Minibinder mutations against a Chromadorea long-chain-fatty-acid–CoA ligase

The binder covers an arginine-rich patch of helix and neighbouring loop on a long-chain-fatty-acid–CoA ligase from Chromadorea. It is a helical minibinder of 65 residues. All structures and effects described here are model predictions, and none has been checked by experiment.

Target sequence: MWLPNGALRIIDRKKHFFKLAQGDFVSPEQVENVYVQHPLVNQIFVDGLRTETYLVAIAVVSLQHIHQLLSQKQMNYTAEEDILGSAAVRNLVIEELRRFGTSKGLNSLEQIKNIALVTEEFTAENGLLTPTLKIRRHQMKRLYEKTIARLYTEGALC

Starting binder: SNFLERLEERNPELKELFLEMLDEEDEETRRVMMRFVEEHYKENIPKNKDELYDLFDAFYKYLQQ

Modelled complex:
Amino acid sequence: MWLPNGALRIIDRKKHFFKLAQGDFVSPEQVENVYVQHPLVNQIFVDGLRTETYLVAIAVVSLQHIHQLLSQKQMNYTAEEDILGSAAVRNLVIEELRRFGTSKGLNSLEQIKNIALVTEEFTAENGLLTPTLKIRRHQMKRLYEKTIARLYTEGALC
Amino acid sequence: SNFLERLEERNPELKELFLEMLDEEDEETRRVMMRFVEEHYKENIPKNKDELYDLFDAFYKYLQQ
């Protein structure tokens, strides 16, 4: 390490943090580490843009738990519907994650305001993880660029 | 390094992206990457973002061997 411990931590925080439009910093890794504990979430990638005031995410979800959640909320969907693309379903997931994240100490800036739900896992084989199973953040942004743009164009859900 | 110098000469923004992507890794992995590019990409400097991503894909495959 080339700098005093305090200086190194500050530099690492800038390298591992999003700076949102109001100048606030958010650690995507901290937010991801909380949300991945939720039964609905198998994997999650959290993103933020300097021009935006909130976070979005791409979550690999458990279809089993999605269906359980829908049943609990008495929301009926046929197998032919695009359940994961539904704004109602995505909003329900956001509310579950907000409640869970708040219970784990996430603040208001660490809340996800829009989300894409997918079932294809991030793997080393599909190029989304490193060999040590870390998310390749720049690769995620590149491959999901249109999806992330759409999430911000739609705006915050609920 | 000679790779970083050549990359900057071609496109400073591409060098910045390379370093940003590399900062996602720990120090040991960064050192291995620098050796990898000097050994394997000395004569094949990435021309654009797509080639830079291809270089990282090749590097990660190299690490898996």

Initially, binder E24 in helix 2 hydrogen-bonds to target K134, the backbone of R137 and H138, and the H138 side chain, which also rests against binder M21. Along helix 4, D50 and D57 form salt bridges with target R142 and R136 respectively. Binder Y53 lies against target H138, Q139 and R142, Y60 against T130, P131 and R136, and Q64 against P131. Each variant is compared with its parent sequence, the best design up to that point.

The first variant changes E to Q at position 25, Y to N at position 53 and Q to V at position 64. Predicted binding is greatly reduced, and the parent sequence stays. No reliable complex emerges. Asparagine probably cannot cover target H138, Q139 and R142 as the tyrosine ring does, though the other mutations may contribute.

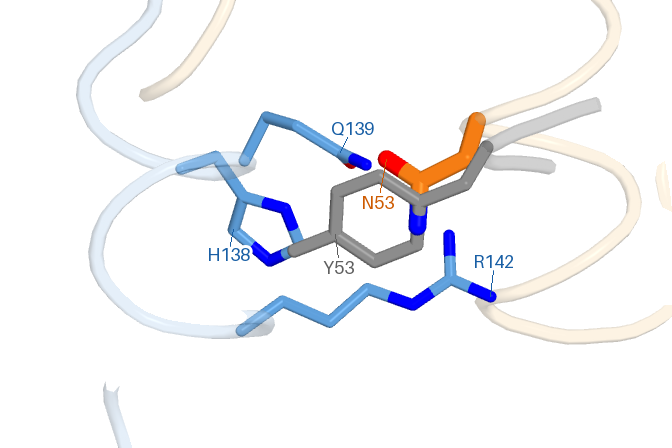
Y to N at position 53, with the old side chain gray, the new one orange, and target H138, Q139 and R142 blue. The close-ups each come from a single predicted structure, whose polar contacts are dashed; only those that persist from model to model count as bonds in the text.

Combining E to D at position 20, E to Q at position 25 and Y to D at position 60 is predicted to impair binding severely. The ring against target T130, P131 and R136 is gone and the binder's placement becomes uncertain, but no single mutation can be blamed. The set is dropped.

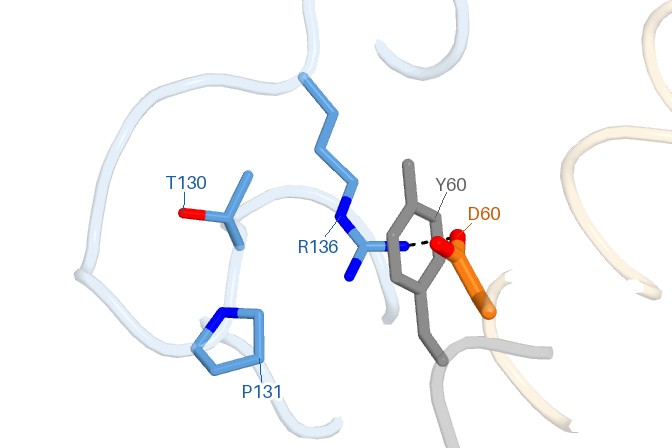
Y to D at position 60, beside target T130, P131 and R136.

With D to H at position 23 and E to L at position 24, computed binding goes down sharply, and neither is kept. Binder D23 only grazes target H16, whereas E24 makes hydrogen bonds that a leucine side chain cannot, which may be why the model finds no convincing fit.

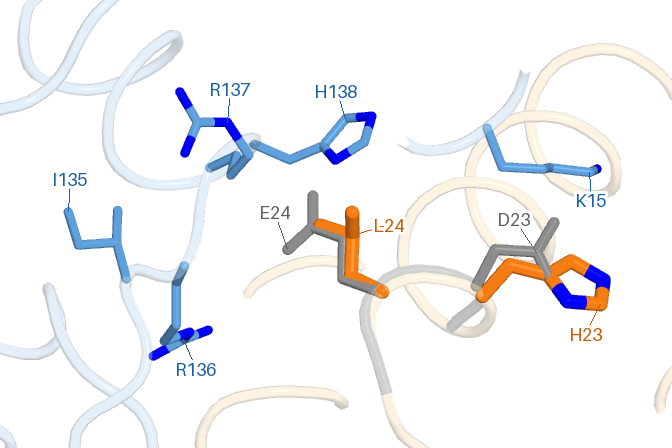
D to H at position 23 and E to L at position 24, overlaid on the parent pose near target R136, R137 and H138.

Pairing E to L at position 24 with Q to S at position 64 gives a large predicted loss and is discarded. The complex is again poorly defined. Serine may give up the contact with target P131, but the mutation shared with the previous variant suggests that the E24 carboxylate matters.

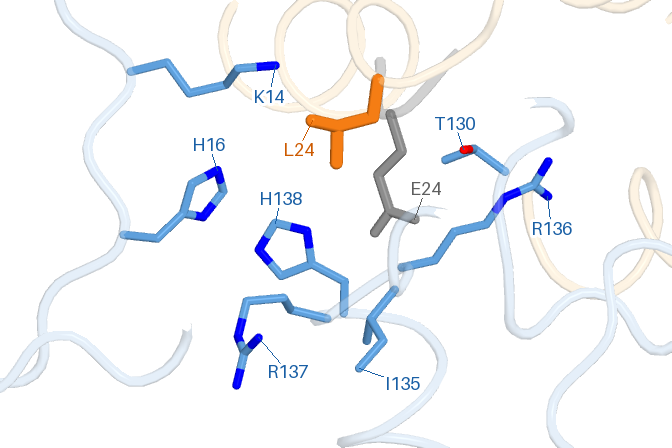
E to L at position 24, with target R136, R137 and H138.

On its own, T to D at position 29 is expected to hurt binding, so the parent sequence stands. This helix 3 threonine has no stable contact with the target, and the variant cannot be placed reliably. Contacts do not explain the loss.

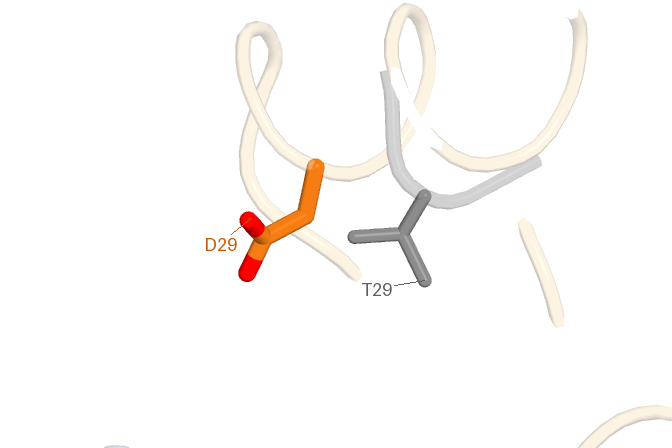
T to D at position 29, with no target residue close enough to draw.

Changing R to Q at position 30 leaves predicted binding about the same and is not adopted. The arginine makes no lasting contact and the glutamine merely brushes target L8, so little changes at the interface.

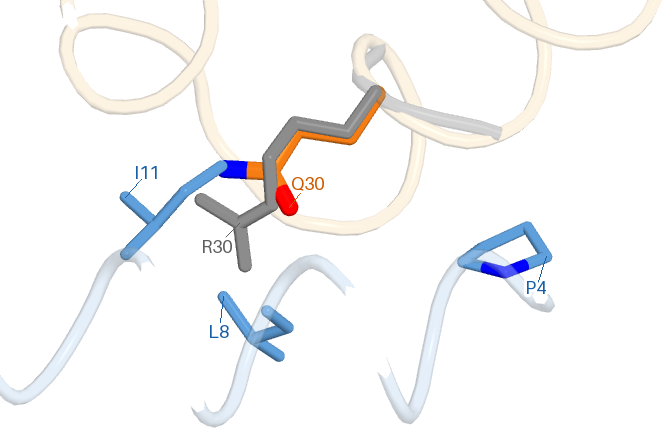
R to Q at position 30, with the parent overlaid on the new pose near target P4, L8 and I11.

Together, E to D at position 20, E to L at position 25 and D to H at position 57 reduce predicted binding and are set aside. The binding mode is uncertain. Binder E20 and E25 touch the target only lightly, while D57 pairs with target R136. Removing negative charge opposite a basic patch may contribute.

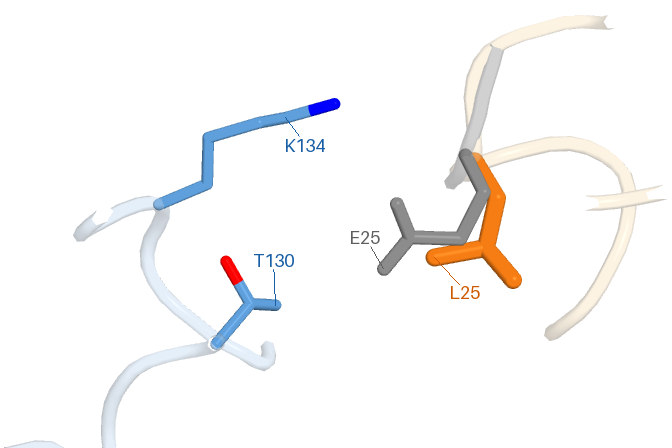
E to L at position 25, overlaid on the parent pose beside target T130 and K134.

A variant with Y to Q at position 53 and Q to V at position 64 shows a large predicted loss and is not kept. It yields no dependable complex. Glutamine may poorly replace the broad ring against target H138, Q139 and R142, but both replacements of Y53 so far come with V64, so the cause is unresolved.

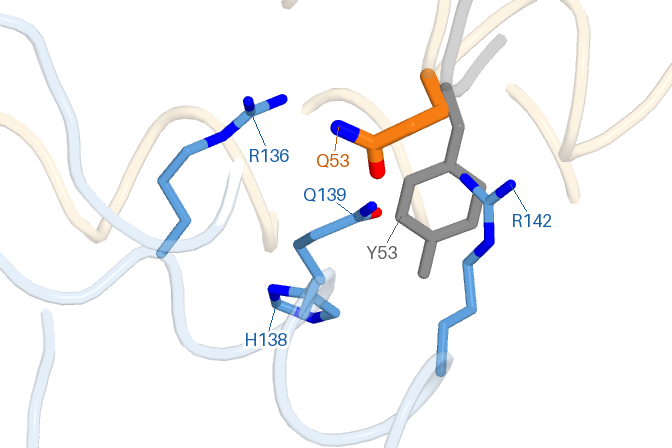
Y to Q at position 53, near target H138, Q139 and R142.

Mutating M to T at position 21 and Y to V at position 60 is predicted to impair binding greatly, leaving the parent sequence in place. The model cannot settle the binder's position. These short, branched side chains may fail to reach target H138 and the loop around P131, and both suit helices less well.

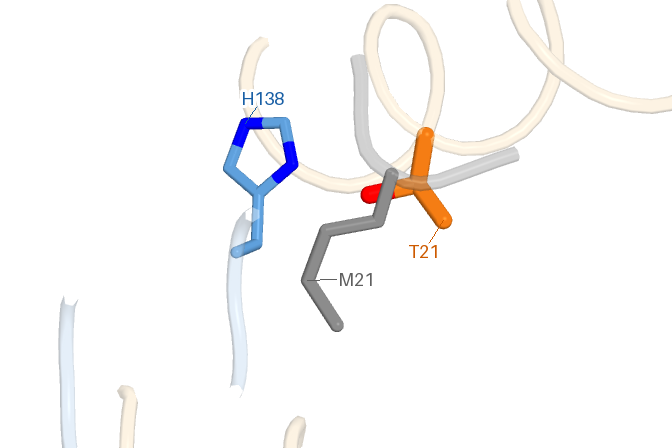
M to T at position 21, overlaid on the parent pose beside target H138.

The next variant has E to Q at position 51, Y to D at position 60 and Q to R at position 64. Predicted binding is improved, and this becomes the parent sequence. The binder shifts: D60 forms a salt bridge with target R136 in place of the tyrosine's packing, and R64 leaves target P131 to lie against E125 and hydrogen-bond to its backbone. Position 51 has no stable contact either way. Binder E25 also pairs with target R136, E24 packs against that arginine, and E20 hydrogen-bonds to target H138. The D50 and D57 salt bridges and the E24 bond to target K134 are lost. Since D60 also appears in an earlier losing set, its effect may depend on its companions, including a charged E25.

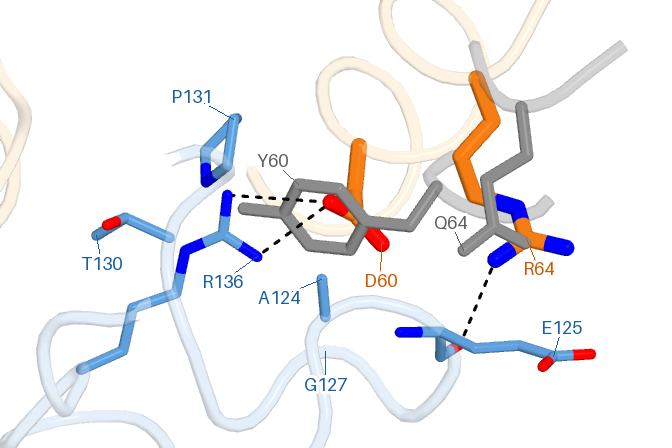
Y to D at position 60 and Q to R at position 64, with target E125, P131 and R136.

With L to Y at position 22, computed binding goes up, and the mutation is carried forward. Neither side chain holds a contact with the target, but binder D26 gains a hydrogen bond to target T132 and binder L63 settles against P131. The effect seems indirect, perhaps through the binder's own packing.

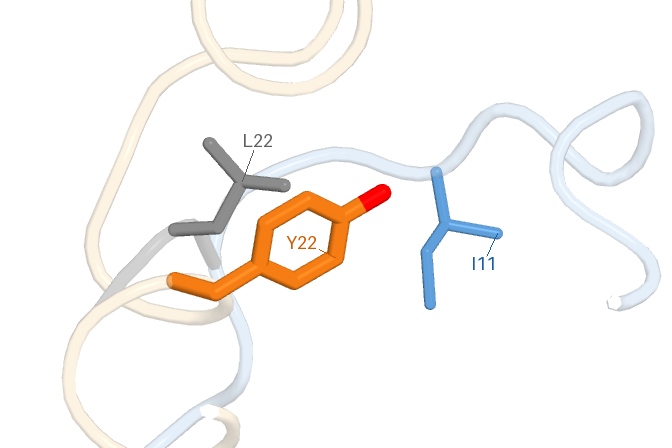
L to Y at position 22, with target I11.

Adding T to D at position 29 and D to F at position 60 is predicted to improve binding, and both enter the parent sequence. F60 trades the salt bridge for packing against target R136 and Q139, plausibly because an aromatic ring fits well against their flat end groups. Position 29 still only skims target P131, while nearby binder D26 gains hydrogen bonds to target T130 and the T132 backbone. D29 alone is unfavorable in the starting design, but neither mutation is isolated in this background.

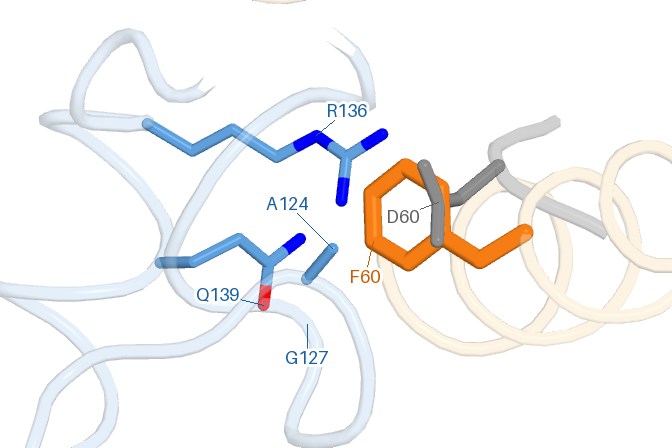
D to F at position 60, beside target R136 and Q139.

Changing E to Q at position 20 and Y to M at position 53 brings a large predicted loss, and neither is retained. Position 20 loses its hold on target H138 and only grazes N5, while methionine keeps none of the ring's packing against target Q139 and R142. The binder shifts, loosening E24 and D26 too. Either mutation could be responsible.

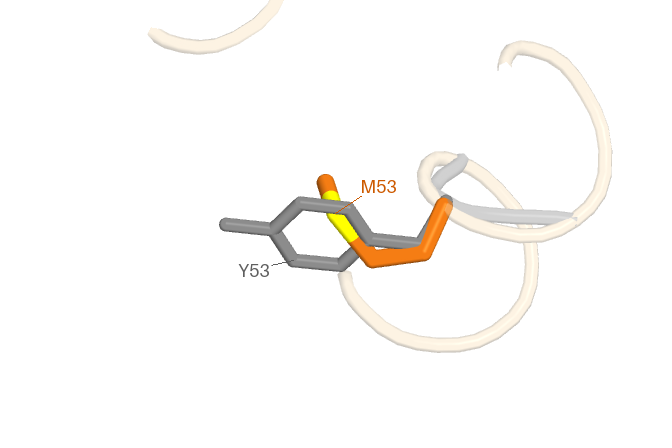
Y to M at position 53, with the parent overlaid on the new pose and no target residue near enough to draw.

The single mutation F to Y at position 60 sends computed binding far down, so F60 stays. The variant has no well-defined placement. Tyrosine adds only a hydroxyl, which may not fit where the ring now sits against target R136 and Q139. The starting design's tyrosine occupies a different spot, toward target T130 and P131.

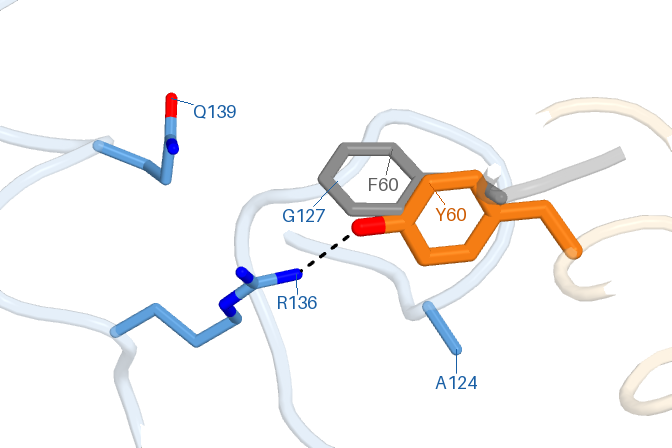
F to Y at position 60, among target A124, G127, R136 and Q139.

Taken together, L to F at position 17, D to E at position 54 and F to Y at position 60 are expected to hurt binding greatly and are dropped. Y60 reaches target G127, R136 and Q139, but the binder shifts. Position 17 loses target H138, position 54 its faint touch on R142, and D26 its packing against T130. Given the previous result, the tyrosine could account for much of the loss.

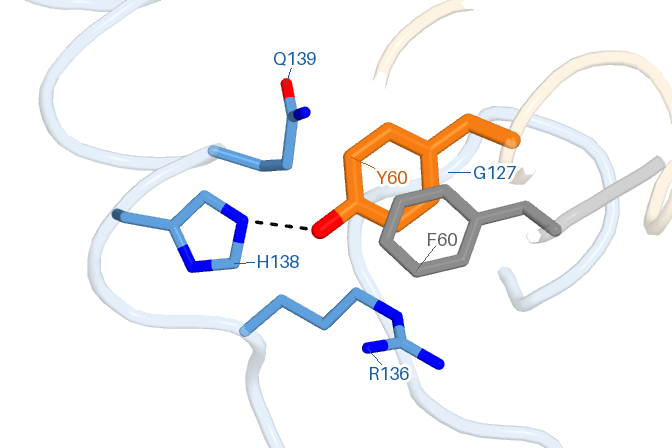
F to Y at position 60, with target G127, R136, H138 and Q139.

After D to F at position 57, predicted binding is essentially unchanged, and the parent sequence is retained. The salt bridge that D57 now makes with target R142 disappears, and the ring only brushes target N126 and G127. Other contacts may compensate: binder D50 takes over R142, Y53 hydrogen-bonds to the target H138 backbone, and R64 pairs with target E125.

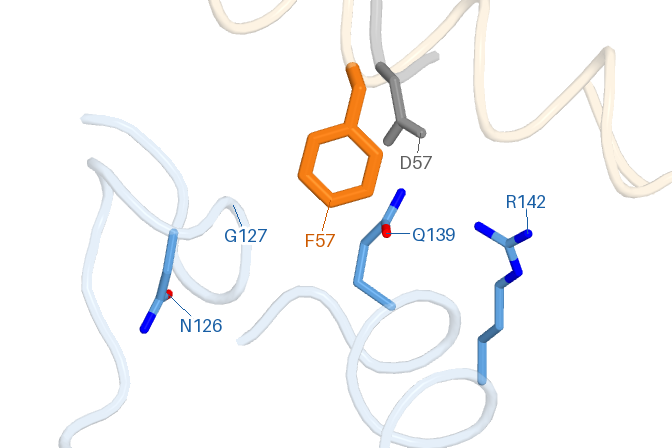
D to F at position 57, near target N126, G127 and R142.

Another variant changes D to T at position 29, F to Y at position 60 and R to Q at position 64. Predicted binding is much reduced, and it is not kept. The binder slides toward its starting arrangement, with Y60 and Q64 back on target P131 and D57 paired with R136. Binder E20 and E24 lose packing against target H138, suggesting that the recovered contacts are a poor exchange.

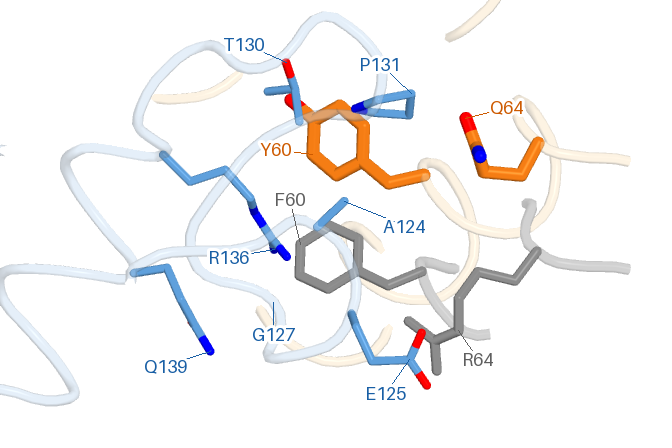
F to Y at position 60 and R to Q at position 64, with target E125, P131, R136 and Q139.

Introducing Y to A at position 53 and F to Q at position 60 is predicted to impair binding heavily, and both are discarded. No credible complex forms in the model, probably because both rings covering target R136, Q139 and R142 are removed.

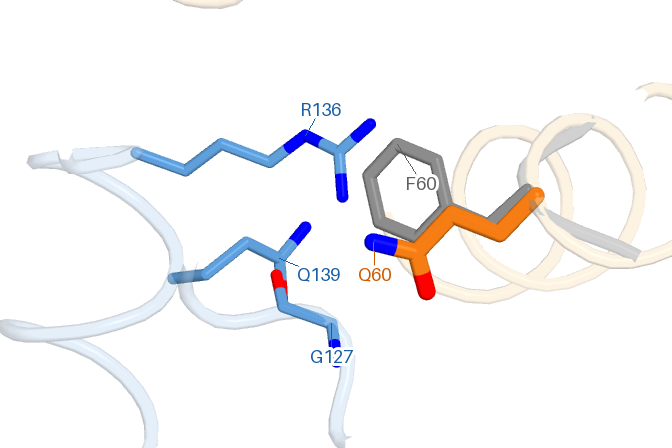
F to Q at position 60, overlaid on the parent pose near target G127, R136 and Q139.

For D to G at position 54, computed binding holds about level, and the parent sequence stays. The aspartate's contact with target R142 is marginal, which may be why it is dispensable. Binder Y53 also loses its packing against target Q139 without evident cost.

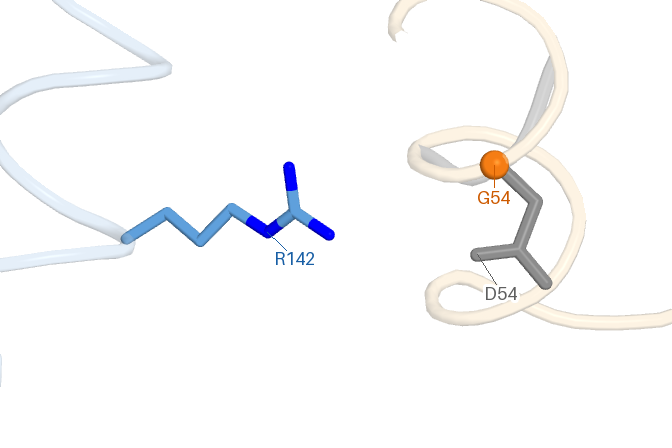
D to G at position 54, beside target R142.

The best design overall carries Y22, D29, Q51, F60 and R64. Its predicted binding is far better than that of the starting design, and its interface is modelled with confidence.

Final binder: SNFLERLEERNPELKELFLEMYDEEDEEDRRVMMRFVEEHYKENIPKNKDQLYDLFDAFFKYLRQ

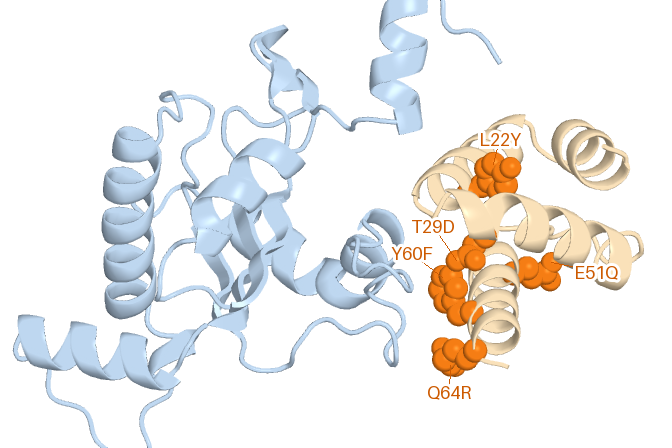
The final complex, with the target pale blue, the binder pale orange, and side chains that differ from the start as orange spheres.

The predictions favor a binder that meets this basic surface with an acidic stretch and a pair of aromatic rings. Binder E24 supplies a carboxylate to the backbone of target R137 and H138, while the hydrophobic L17 and M21 and the hydrogen-bonding E20 surround H138. Binder D23 pairs with target R13, E25 pairs with R136, and D26 hydrogen-bonds to T130 and T132. On helix 4, the favored rings are tyrosine at position 53, against target Q139 and R142, and phenylalanine at position 60, against R136 and Q139. Tyrosine at position 22 appears to help indirectly, whereas D29, Q51 and R64 are supported only in combination. Positions 30, 54 and 57 tolerate the single mutations tried. The predictions argue against tyrosine at position 60 in the final arrangement and, from combined mutations only, against leucine at position 24 or a nonaromatic side chain at position 53.